Fitting a helical minibinder to a Streptomycetaceae transcriptional regulator

The chemical problem at this site is that greasy and charged side chains sit close together on a largely helical surface. Covering the greasy ones pays, but stripping water from a charge is costly unless the binder supplies a partner for it. The target was a transcriptional regulator from Streptomycetaceae, possibly just one domain of it, and the binder was a 65-residue miniprotein. All structures and outcomes here were computed by structure prediction, and no binding was measured.

Target sequence: MSPYAARASTSSAQPSARRRPGGKREIIGAVALQGATELAVAVRAATAAADGPRARVTALARGYLDFAERNPAVYDALFQLDGGLAYAQEDTPEPLKDAFAALLESLGEVARDGVDQGMFTEVFWACLHGLATLTRAGRLPPEDTERRVQLLVDRLAVV

Starting binder: MSPETREWLEEMVEKYEELLEEIERELAELEAEGGDEEEIELLELARDVVADRIEELKAILREDQ

Each variant was built on the running best and compared with it. Mutations always refer to the binder. The starting design was the first running best, and the model could not place it reliably on the target.

The first variant, L42E+R53K, was computed to be unfavorable. Both positions lay on helix 2, where the mutations replaced a hydrophobic side chain with an acid and exchanged one base for another. Neither parent nor variant docked convincingly, so there were no dependable contacts to explain the loss.

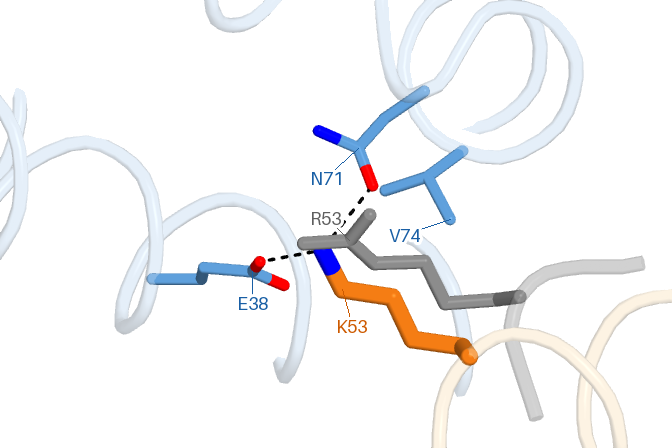
R53K near target E38, N71 and V74, with the old side chain in gray, the new one in orange and target residues in blue. These views use one predicted model apiece and draw its polar contacts as dashes; the text follows the consensus of the predictions, so the two can differ.

With E39D+R53S, the modelled interaction got weaker. These helix 2 mutations shortened an acid and traded a long, positive side chain for a small hydroxyl. The binder's position remained uncertain, and the two effects could not be separated.

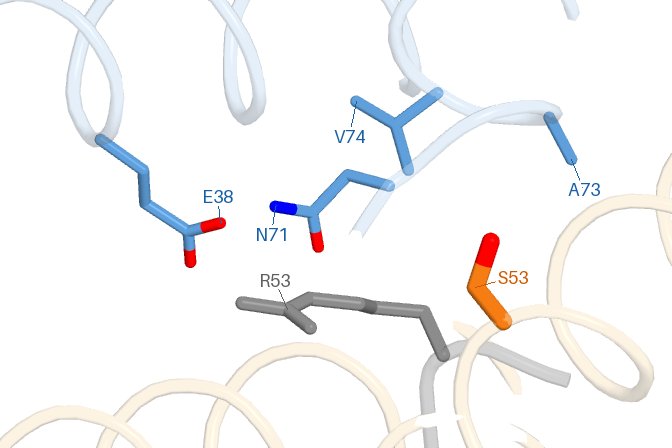
R53S with target E38, N71, A73 and V74.

K15Y+V49F was predicted to destabilize the complex. It put an aromatic ring on each of helices 1 and 2. Large rings can bury a lot of surface when there is room for them, but no credible binding arrangement emerged here.

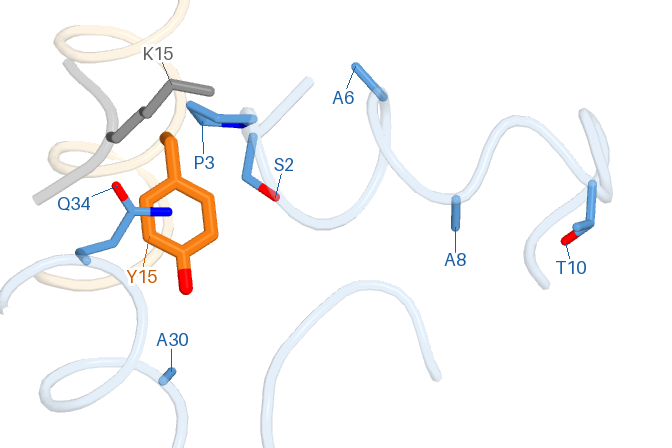
K15Y with target residues including A30 and Q34.

V49I+R53S came out as unfavorable in the calculation. On helix 2, position 49 grew by one carbon while position 53 lost its charge. Both variants containing R53S had now lost ground, which cast suspicion on the serine, although it was never tested alone and the docking stayed ambiguous.

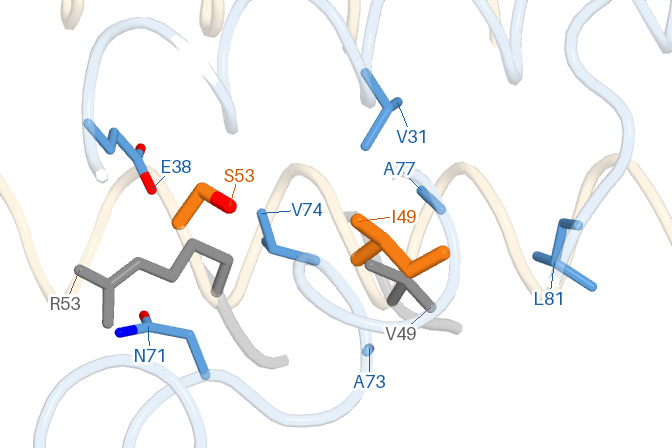
V49I+R53S with target residues including E38, N71, A73 and V74.

For L43V+E56Q, the prediction was a less stable complex. Both mutations were on helix 2, one neutralizing an acid and the other introducing valine, which is shorter than leucine and less suited to helices. No trustworthy interface was available to show which mattered.

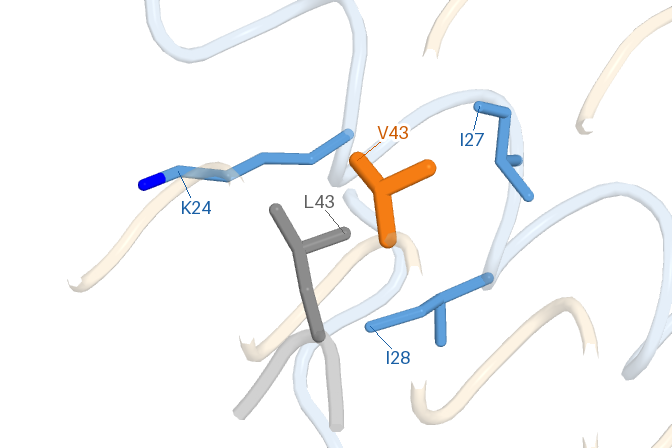
L43V with target K24, I27 and I28.

E18L left the modelled interaction essentially unchanged. The new leucine on helix 1 found no consistent partner on the target, so the extra hydrophobic surface apparently had nothing to cover. The starting design remained the running best.

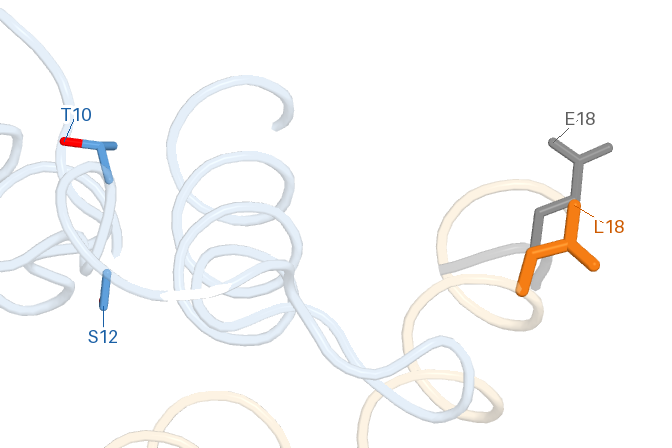
E18L with target T10 and S12.

L19Q+V50I weakened the modelled interaction. It made a hydrophobic position on helix 1 polar and slightly enlarged one on helix 2. The placement was again too uncertain for contacts to account for the result.

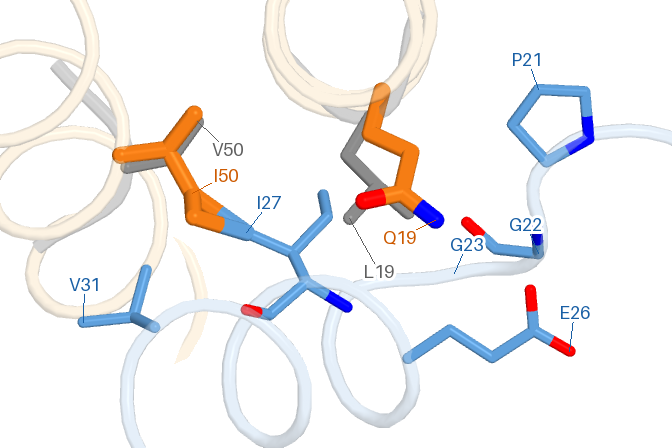
L19Q+V50I, with the old binder laid onto the new pose, near target residues including G23, I27 and V31.

M12F+E39D was predicted to stabilize the complex and became the running best. The binder now had a well-defined position. On helix 1, F12 lay against target T37, E38 and V41, while on helix 2, D39 rested against target K24 and formed a salt bridge with it. A rigid ring can cover both a valine and the carbon portions of polar side chains, and an acid complements a lysine. Either could have helped, though E39D had not been enough when paired with R53S.

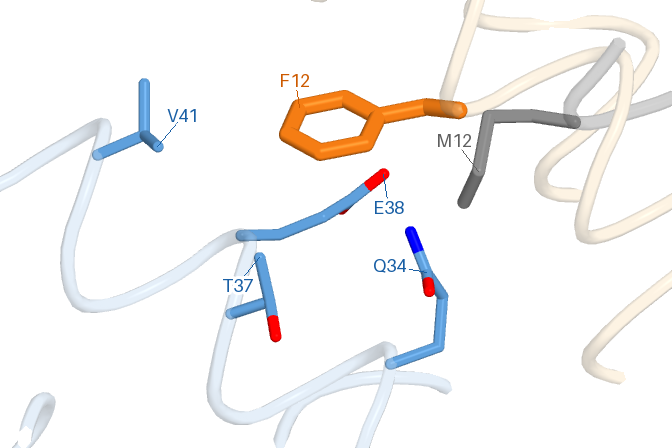
M12F with target Q34, T37, E38 and V41.

L19R+D36T was computed to be unfavorable. L19, on helix 1, had covered target A30 and V31, whereas D36 sat in a loop without lasting target contact. The variant lost the defined docking. Forcing a charge onto that nonpolar patch was the likelier cause, consistent with the earlier loss when glutamine occupied position 19.

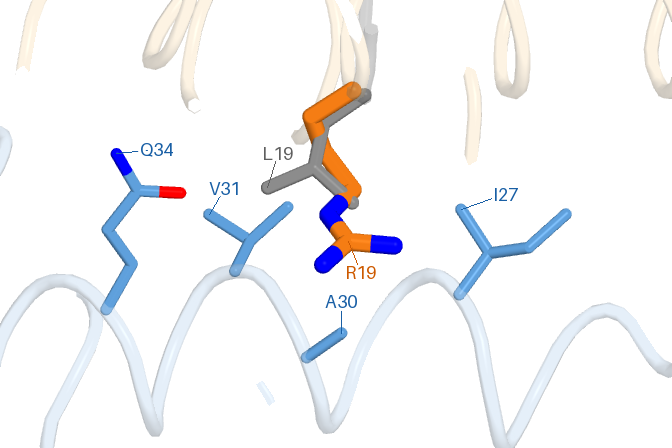
L19R with target I27, A30, V31 and Q34.

With I23Y+E26D, the modelled interaction got much weaker. Both original helix 1 residues had leaned on target I27, and E26 had also formed a salt bridge with target R20. Afterward the binder could no longer be placed reliably. Tyrosine may have been too bulky, and aspartate may have been too short to preserve the glutamate's contacts.

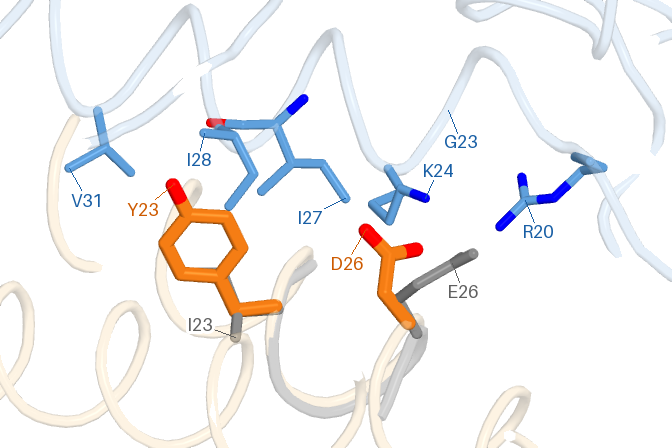
I23Y+E26D, with the variant laid onto the earlier design's pose, near target residues including R20, K24 and I27.

F12L+A46I was predicted to destabilize the complex. F12 had covered target T37, E38 and V41, and A46 on helix 2 had only grazed target I28 and V31. With both changed, the docking became uncertain. Leucine might not have replaced the ring's broad surface, or isoleucine might have crowded a space that suited alanine.

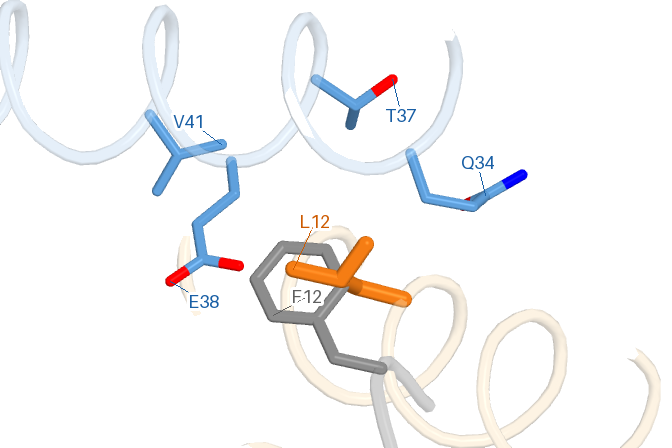
F12L with target Q34, T37, E38 and V41.

V49I on its own strengthened the modelled interaction and was carried forward. On helix 2, valine had touched target A73 and V74, while isoleucine reached A73, A77 and L81. The extra carbon plausibly fitted this hydrophobic patch better, although the exact partners shifted in later models. The same mutation had been part of a losing variant, but that one also carried R53S and had a poorly placed parent.

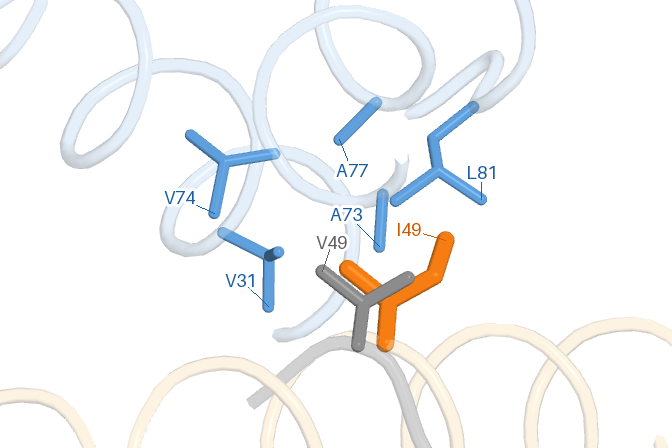
V49I with target V31, A73, V74, A77 and L81.

E29K+E56Q was computed to be favorable, and both mutations joined the running best. Position 29 on helix 1 had no persistent target contact before or after. On helix 2, E56 had brushed target R70, N71 and P72, and Q56 still brushed R70 and N71. These contacts did not explain the gain, though making a very acidic binder less negative may have contributed.

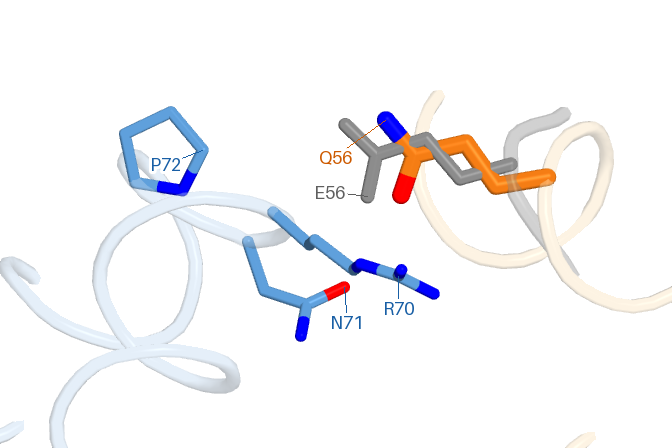
E56Q with target R70, N71 and P72.

I49R was predicted to destabilize the complex severely. The helix 2 isoleucine had been sitting against target A73 and V74, and with arginine the binder had no reliable placement. This single mutation suggested that the patch accommodated a compact hydrocarbon far better than a long side chain whose charge needed water or a partner.

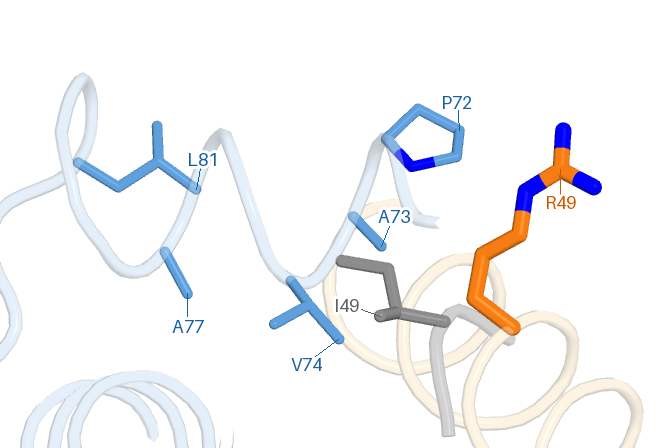
I49R with target P72, A73, V74, A77 and L81.

For F12L+Y16S, the computed effect was strongly unfavorable. On helix 1, F12 had contacted target E38 and V41, while Y16 lay against target Q34 and E38 and hydrogen bonded to E38. The well-defined docking disappeared. Serine kept a hydroxyl but probably could not deliver it to the same place, and losing both rings removed much of the packing surface. Their separate contributions remained unknown.

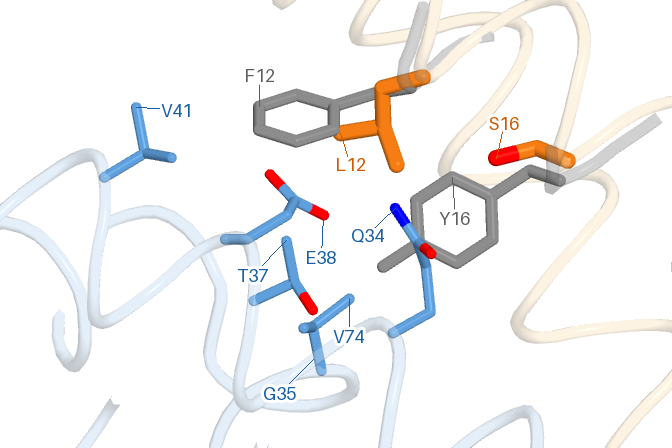
F12L+Y16S, with the variant laid onto the earlier design's pose, near target residues including Q34, E38 and V41.

K15T+E22A gave a stronger modelled interaction and became the running best. Both helix 1 positions kept their partners, with T15 against target Q34 and A22 against target I27, so the gain was not evident from the contacts. Alanine favors helices and would spare the isoleucine a charged neighbor, which was a plausible but untested explanation.

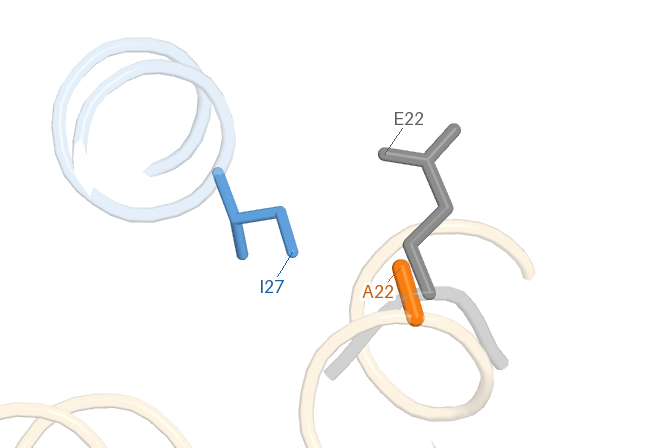
E22A with target I27.

F12M+Q56E, which restored two starting residues, made the modelled interaction far weaker. Where F12 on helix 1 had pressed against target E38 and V41, methionine only skimmed target Q34 and T37. Position 56 on helix 2 stayed in light contact with target N71 either way. That pointed toward the lost ring, as did both F12L variants, although the restored negative charge could also have mattered.

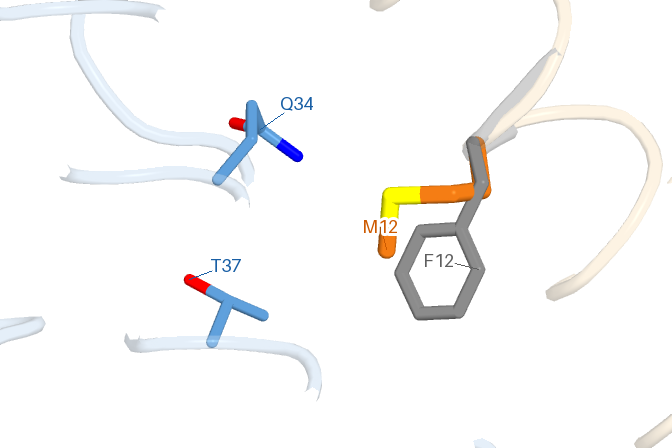
F12M, with the old binder laid onto the new pose, near target Q34 and T37.

L42E+E55A was predicted to stabilize the complex and was kept. On helix 2, position 42 gave up leucine's contact with target I28 and gained a salt bridge to target K24. Position 55, on the same helix, stayed clear of the target. The new ion pair was the visible explanation, though alanine could have helped by steadying the helix. L42E had lost earlier alongside R53K in the starting design, so its value may have depended on its companion mutation or on an already settled interface.

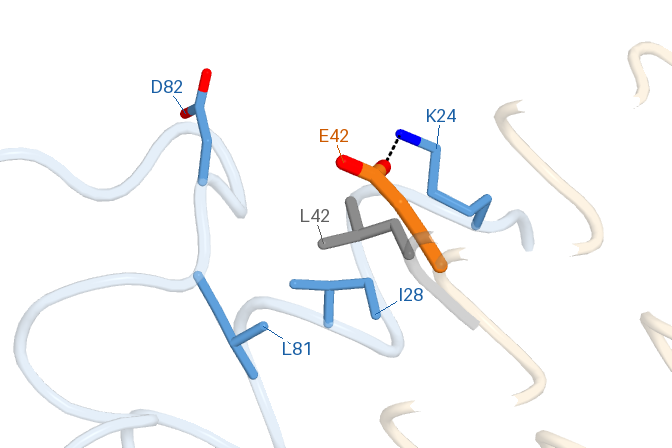
L42E with target K24, I28, L81 and D82.

That variant was the best overall, with a confidently modelled interface and far stronger predicted interaction than the start. It carried M12F+K15T+E22A+E29K+E39D+L42E+V49I+E55A+E56Q.

Final binder: MSPETREWLEEFVETYEELLEAIERELAKLEAEGGDEEDIEELELARDIVADRIAQLKAILREDQ

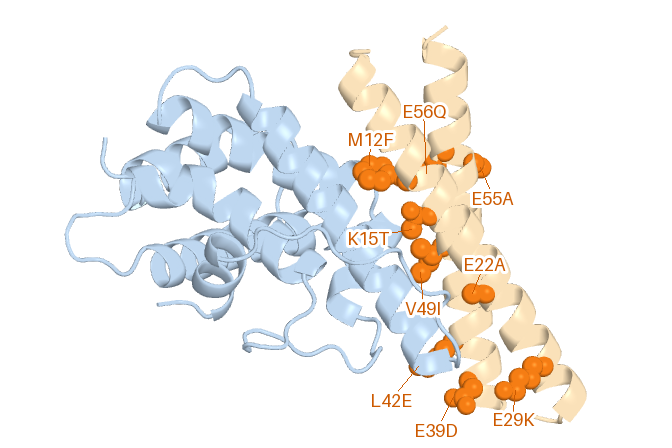
The whole final complex, with the target in pale blue, the binder in pale orange and side chains that differ from the start as orange spheres.

Taken together, the predictions favored aromatic side chains on binder helix 1 facing target Q34, E38 and V41. F12 covered E38 and V41, with the unmutated W8 also on V41, and Y16 combined packing with a hydrogen bond to E38. Farther along, they favored modest hydrophobic residues, with binder L19 on target A30 and V31 and binder A22 and I23 on target I27. Binder E26 also lay against I27, and binder T15 sufficed beside target Q34.

On helix 2, the models favored isoleucine at binder position 49 against target A73, with binder V50 covering target V31. The preferred charges were complementary. Binder D39 and E42 paired with target K24, which binder L43 also touched. Binder R53 formed a salt bridge with target E38, hydrogen bonded to target N71 and rested on target V74, which may explain why every variant replacing it lost ground. One possible liability remained, since binder R25 sat near the like charge of target R20.

The clearest thing the predictions argued against was arginine at binder position 49. With less certainty, because the mutations came in pairs, they also disfavored removing the rings at 12 and 16, making 19 polar, replacing R53, and enlarging 23 while shortening 26. Overall, they favored well-sized hydrophobic side chains over the target's nonpolar patches, with charges placed where an opposite charge could meet them.